Design review of a minibinder against a phage tail protein

The target was a phage tail protein, or possibly one domain of it: MNWNNLHKAICDTLKAEIPEIQTCEIYPAVRTTIVAPAVFVELASLEAGKDAGTEELALRARFEARIVIDSTIENAPLVVRTLAAEVARVINKNTWGMNVSPAEFLSGESDGFRPELDAYFVWLIEWIHEVHLGQSVWEGGKIKPHSINVGDVNVGK

The starting binder had 65 residues: QPPGETEEERREREAFLEAILGPYFSPERLERMFGDLTIDELERTFRRNGVSDEALRAARRAAAR

The site centred on a helical stretch of the target, where L78, V79, T82 and L83 formed a largely nonpolar patch beside the charged R81, E86 and R89. Target loops added E20, I73, E74 and N75. The binder covered the patch with L21 from its first helix, Y24 and F25 from the following loop, M33 and F34 from the second helix, F46 and N49 from the third, and V51 just beyond. Its R29 and R32 formed salt bridges.

All structures and effects described here were computed, and none was determined by experiment. Each candidate was made from the best design so far, the incumbent, and compared with it. Residues belong to the binder unless identified as the target's.

Carrying R29->N/N49->W, the first candidate was predicted to bind far worse than the starting design. R29 had formed salt bridges with target E20 and E86 and a hydrogen bond to the backbone of target E17, while N49 lay against target L78 and R81. Asparagine gave up charge and reach, and tryptophan may have been too bulky. No reliable complex emerged to distinguish these effects.

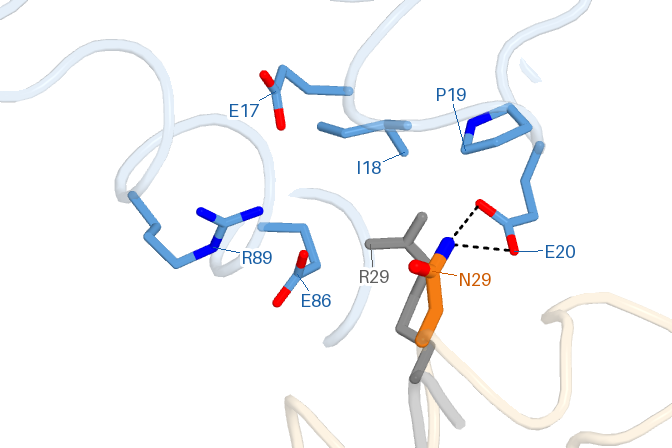
R29->N near target E17, E20, E86 and R89, with the old side chain in gray, the new one in orange and target residues in blue. Here and below, any dashes link polar atoms that lie close in one sampled model; the text counts only contacts that most of the models share.

The candidate with I20->Y/Y24->L/F25->R fell far short of the incumbent in modelled binding. I20 had only grazed the target, but Y24 had rested on target I73 and V79, and F25 on target E20, T82 and L83. Removing both loop rings and putting a charge on a mostly nonpolar surface plausibly undid that packing.

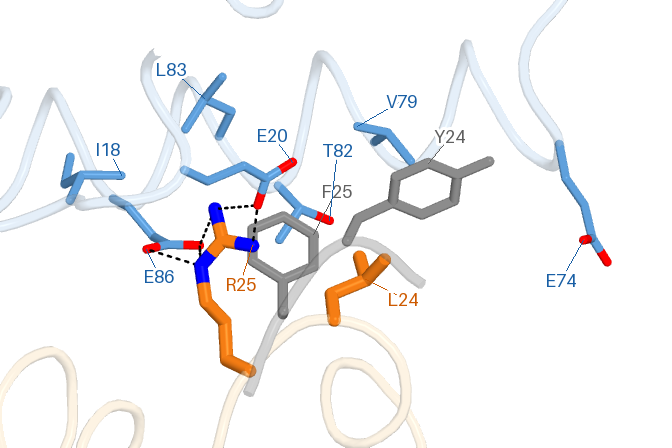
F25->R and Y24->L with target E20, E74, V79, T82 and L83.

The R32->I/F34->L/F46->L substitutions severely compromised predicted affinity. Isoleucine could not keep the salt bridge from R32 to target E86. The two leucines remained hydrophobic, but may have left gaps where the larger rings of F34 and F46 had met target T82 and L78, respectively.

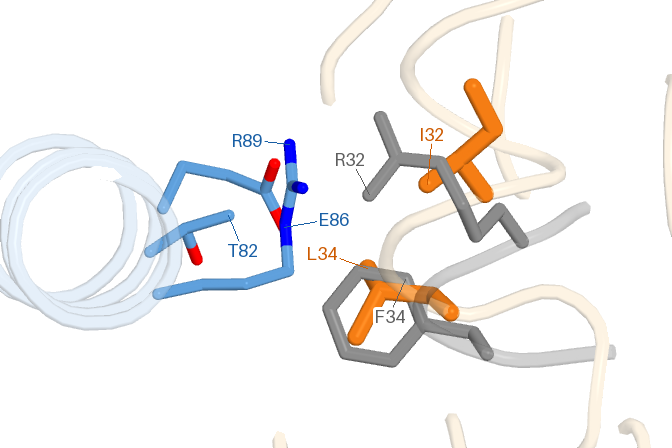
R32->I and F34->L beside target T82, E86 and R89.

Once F25->R/R32->N was introduced, the design became a much weaker binder in the prediction. Arginine again replaced the ring lying on target T82 and L83, and asparagine removed a charged partner of target E86. Although target E20 was nearby, pairing with it may not have repaid the cost of partly burying an arginine.

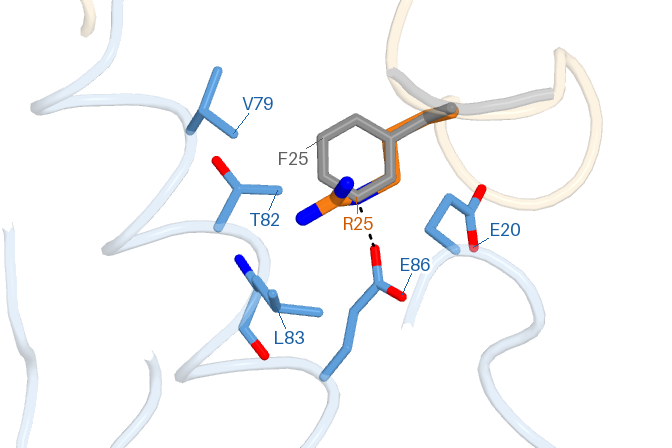
F25->R among target E20, V79, T82, L83 and E86.

With L21->F/S26->G, the binder was expected to bind far less well than the incumbent. L21 had sat against target L78, where a rigid ring might not fit as leucine did. S26 had only brushed target E20, but glycine could have loosened the loop holding Y24 and F25.

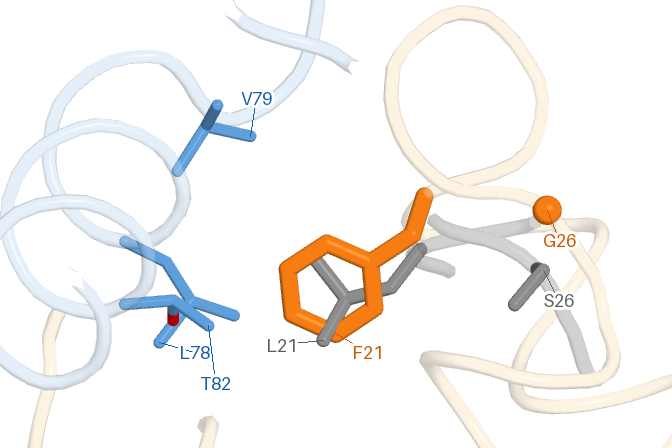
L21->F and S26->G, with target L78, V79 and T82.

The candidate bearing F34->M/N49->E/A55->I underperformed the incumbent by a wide computed margin. A flexible chain replaced the ring on target T82, and the fourth helix gained bulk at a position with no consistent target contact. Glutamate at 49 could in principle have paired with target R81, but no dependable binding geometry was found to show whether it did.

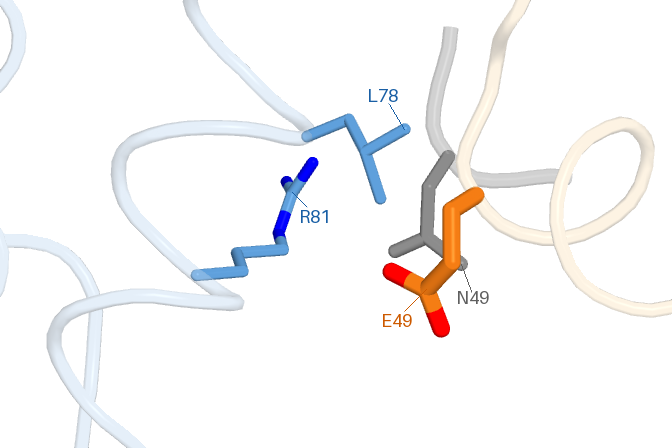
N49->E next to target L78 and R81.

The L17->V/M33->R/F34->Y substitutions boosted predicted affinity. Y34 kept the ring's packing against target T82 and added a hydrogen bond to it, a good match for threonine, which offers both a methyl and a hydroxyl group. R33 lay against target A85, whereas methionine had touched target T82 and E86. Position 17 had no lasting contact before or after, and R29 gained packing against target I18. The new hydrogen bond was a plausible source of the gain, though its effect was not isolated. All three substitutions were carried forward in the new incumbent.

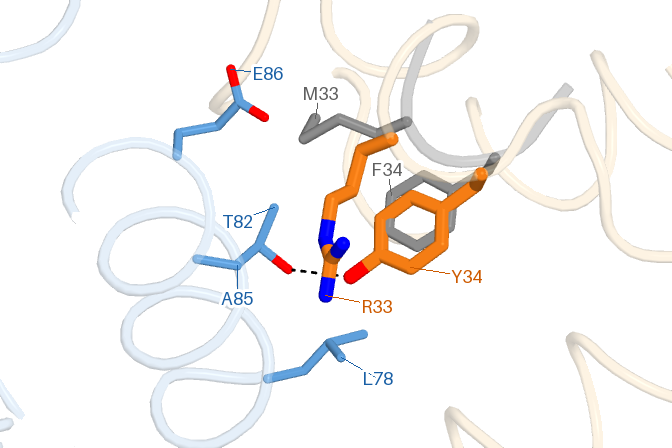
M33->R and F34->Y facing target L78, T82, A85 and E86.

Once R33->M/V51->Y was introduced, modelled binding became far weaker. The reversion removed the arginine lying on target A85, and tyrosine replaced a small side chain tucked against target N75 and L78. Since the starting design had accommodated methionine at 33, crowding at 51 seemed the likelier cause.

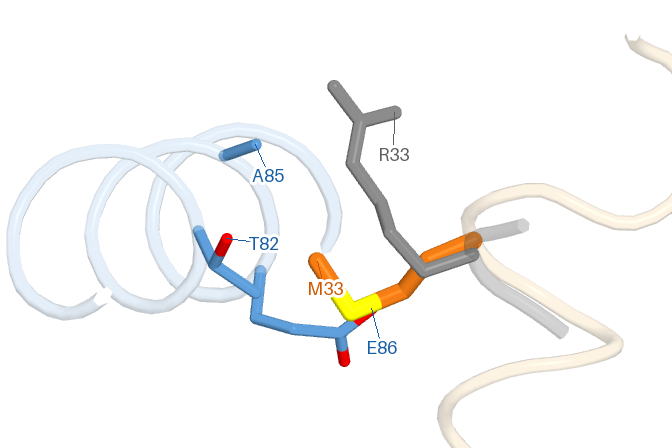
R33->M alongside target T82, A85 and E86.

Carrying Y24->K/R33->K, the binder was predicted to bind much worse than the incumbent. Y24 had combined packing on target I73 and V79 with a hydrogen bond to the backbone of target E74, and lysine was unlikely to do both. The change at 33 preserved the charge near target A85, but could not be assumed harmless.

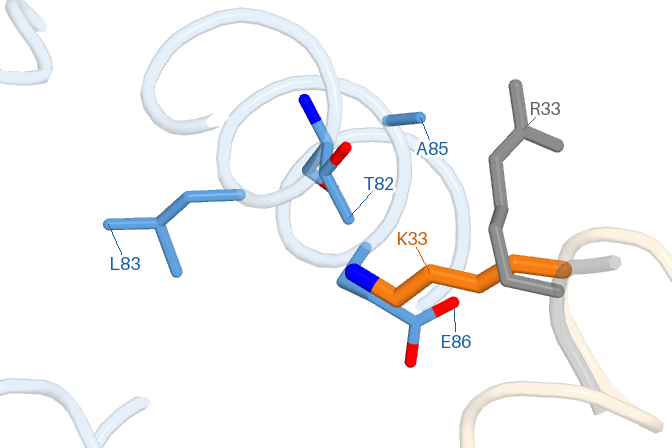
R33->K laid onto the earlier design's pose, near target T82, A85 and E86.

The L21->F/R33->K/N49->G candidate trailed the incumbent badly in computed binding. L21 had been touching target L78 and V79, and N49 had both packed against and hydrogen-bonded to target R81. Glycine removed that side chain and may have destabilized the third helix. The other two substitutions had each appeared in an earlier loss, though never alone.

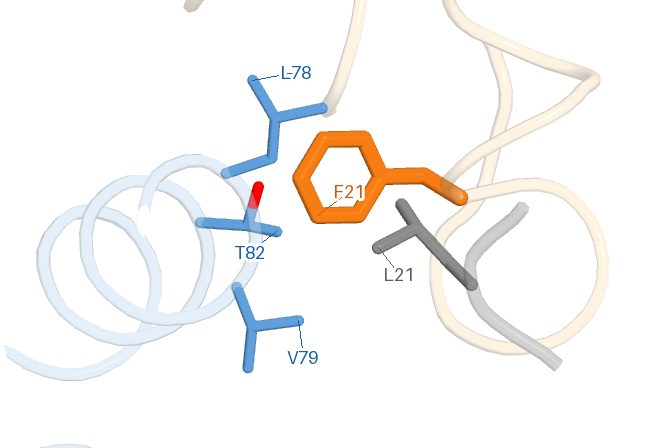
L21->F beside target L78, V79 and T82.

The L21->R/S26->G/V51->L substitutions sharply reduced expected affinity. Arginine brought a charge to the hydrocarbon side chains of target L78 and V79, which was probably costly. A more flexible loop at 26, or a longer side chain at 51 against target N75 and L78, could also have contributed.

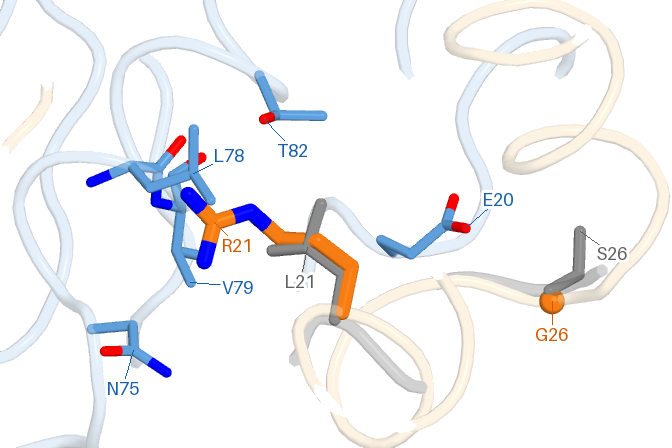
L21->R and S26->G superimposed on the earlier design's pose, with target E20, L78 and V79.

With P2->L/F25->M/A62->R in place, the design became a far weaker predicted binder. Neither P2 nor A62 had consistently touched the target, whereas F25 had spanned target E20, V79, T82 and L83. This suggested that methionine could not replace the broad, flat ring, although the other changes might have affected the binder's fold.

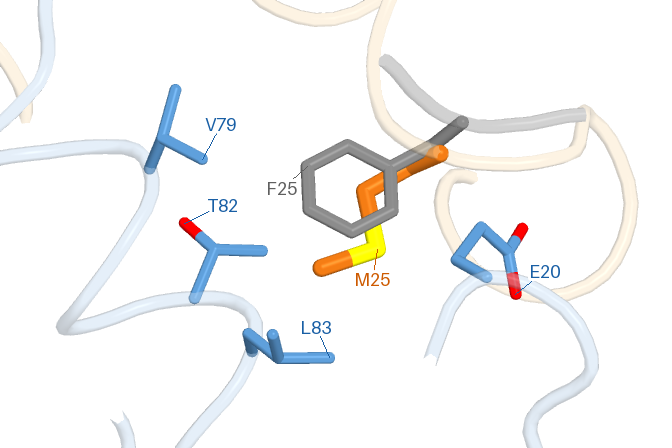
F25->M among target E20, V79, T82 and L83.

Carrying Y24->F/F46->Y, the binder was predicted to bind about as well as the incumbent. F24 still rested on target I73 and V79 but lost the hydrogen bond to the backbone of target E74. Y46 covered target L78 as phenylalanine had. The ring at 24 therefore seemed to matter more than its hydroxyl, unless the two substitutions offset each other. The incumbent was retained.

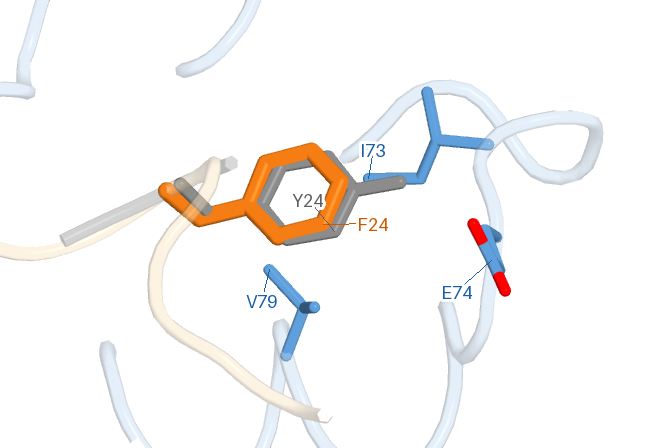
Y24->F with target I73, E74 and V79.

The candidate with F46->Y/A55->N outperformed the incumbent in modelled binding. Y46 again preserved the packing on target L78. Where alanine had made no stable contact, N55 hydrogen-bonded to target E74 and N75, a role suited to an amide that can both donate and accept. A backbone hydrogen bond also appeared between N49 and target L78. The contacts pointed to N55 as the likelier contributor, without excluding Y46, and both passed into the new incumbent.

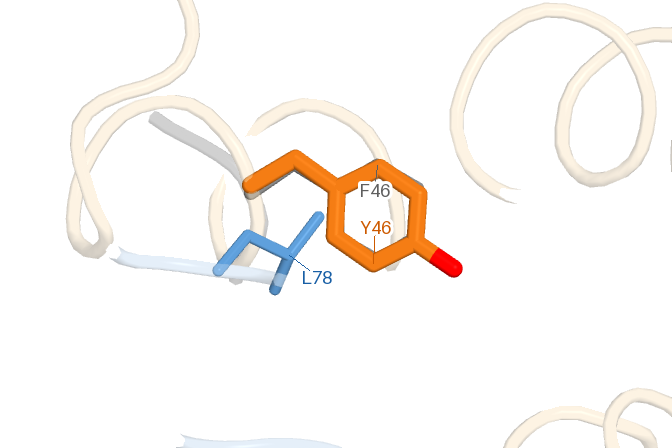
F46->Y against target L78.

The L21->Y/F25->H substitutions heavily compromised predicted affinity. Both original residues had touched target V79, with L21 also on target L78 and F25 reaching target E20, T82 and L83. A larger residue at 21 and a smaller ring at 25, both more polar, probably fitted this nonpolar centre poorly.

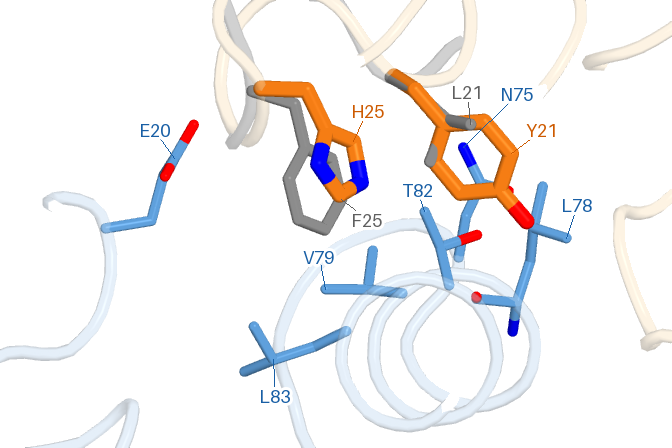
F25->H and L21->Y laid onto the earlier design's pose, with target E20, L78, V79, T82 and L83.

Once I20->Y/R32->K/N55->H was introduced, computed binding became much weaker. Tyrosine added bulk where I20 had come to rest on target N75, and histidine may have missed the hydrogen bonds from N55 to target E74 and N75. Lysine kept the charge at 32, but not necessarily the geometry of the salt bridge to target E86.

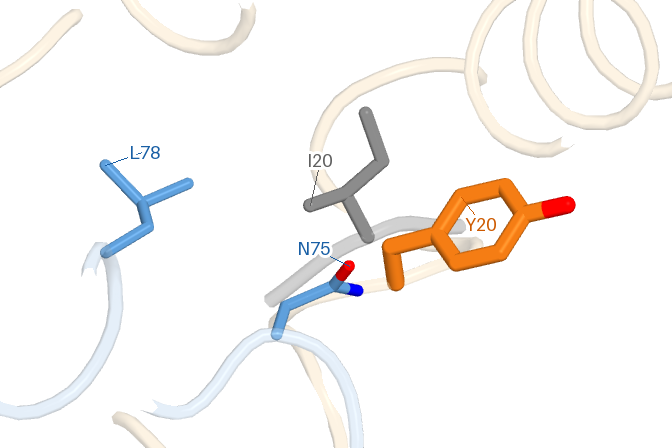
I20->Y placed in the earlier design's pose, beside target N75 and L78.

Bearing Y24->V/S26->Y/R29->K, the binder was expected to bind far worse than the incumbent. Valine likely lacked the reach to cover target I73 and V79, while tyrosine added a large ring where serine had skimmed target E20. Lysine may also have disturbed the contacts of R29 with target E17, I18, E20 and E86.

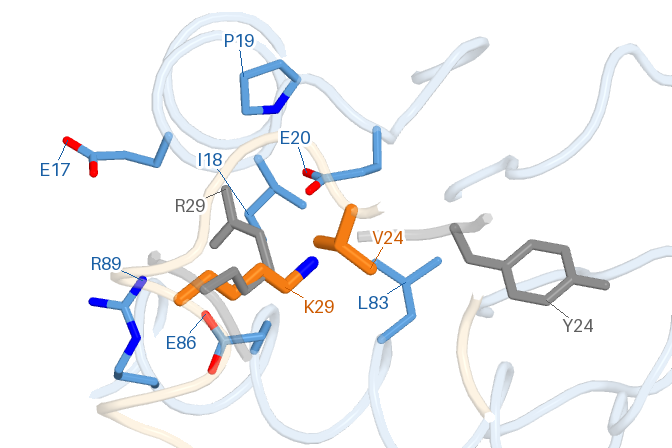
R29->K and Y24->V overlaid on the earlier design's pose, with target E17, I18, E20, L83 and E86.

The Y24->H/R29->K candidate greatly underperformed the incumbent in predicted binding. S26 was intact here, so a loss did not require changing it. Histidine offered target I73 and V79 a smaller, more polar ring, and lysine lacked arginine's spread of hydrogen-bond donors. The modelled complex was too uncertain to assign the loss to either.

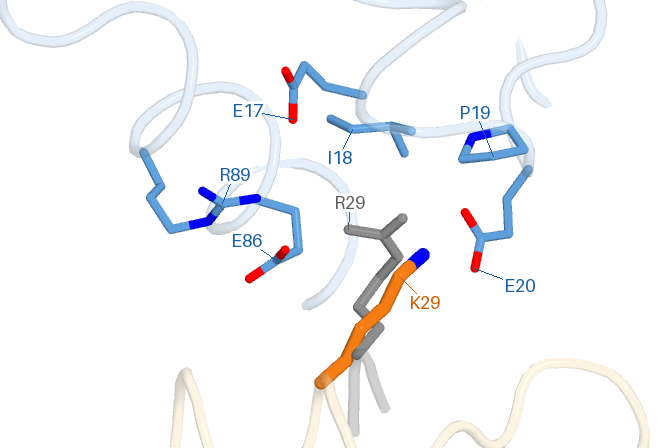
R29->K laid onto the earlier design's pose, near target E17, E20, E86 and R89.

The R29->T/N49->D substitutions raised predicted affinity. T29 gave up the salt bridges and the bond to the backbone of target E17, but hydrogen-bonded to target E20, stayed against target E86 and no longer put a positive charge near target R89. D49 kept its predecessor's packing and backbone bond, and turned the hydrogen bond to target R81 into a salt bridge. R33 also gained packing on target E86. Better charge matching at one or both positions may have explained the gain, and this candidate became the incumbent.

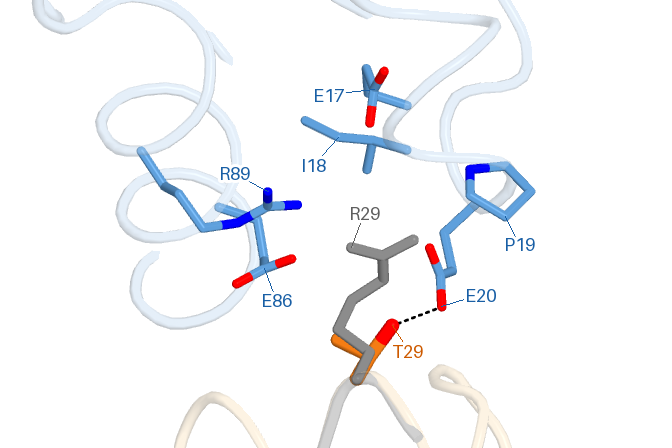
R29->T with target E17, I18, E20, E86 and R89.

That design was the best overall, carrying L17->V/R29->T/M33->R/F34->Y/F46->Y/N49->D/A55->N. It was predicted to bind far better than the start, with a confidently modelled interface.

Its sequence was: QPPGETEEERREREAFVEAILGPYFSPETLERRYGDLTIDELERTYRRDGVSDENLRAARRAAAR

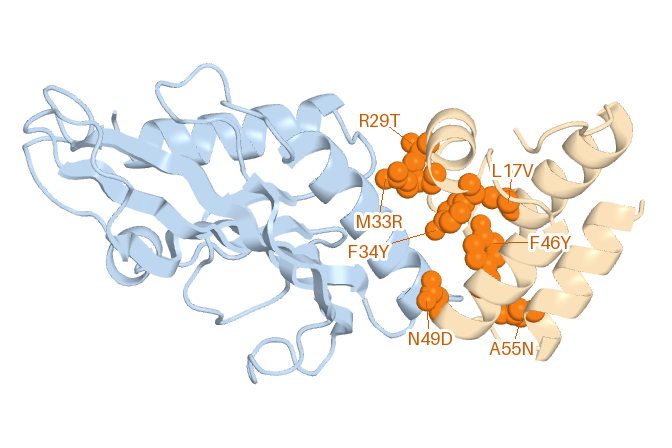
The final complex, with the target in pale blue, the binder in pale orange and side chains that differ from the start as orange spheres.

The predictions favored a closely fitted hydrophobic centre: leucine at 21, valine at 51 and an aromatic ring at 46 around target L78, tyrosine or phenylalanine at 24 on target I73 and V79, and phenylalanine at 25 across target V79, T82 and L83. Around it they favored specific polar partners, with Y34 for target T82, N55 for target E74 and N75, D49 for target R81 and T29 for target E20. R32 and R33 both formed salt bridges with target E86 in the final model, despite lying near target R89, and arginine at 29 was dispensable in that setting.

The predictions disfavored candidates with larger or charged residues at 21, added bulk at 20 or 51, or aliphatic, basic or histidine side chains in place of the rings at 24 and 25. Those with lysine in place of an interface arginine also fared poorly. Every candidate combined substitutions, so these preferences remain inferences about individual positions. Overall, the predictions favored keeping the shape of the nonpolar core while adding hydrogen bonds and complementary charge around it.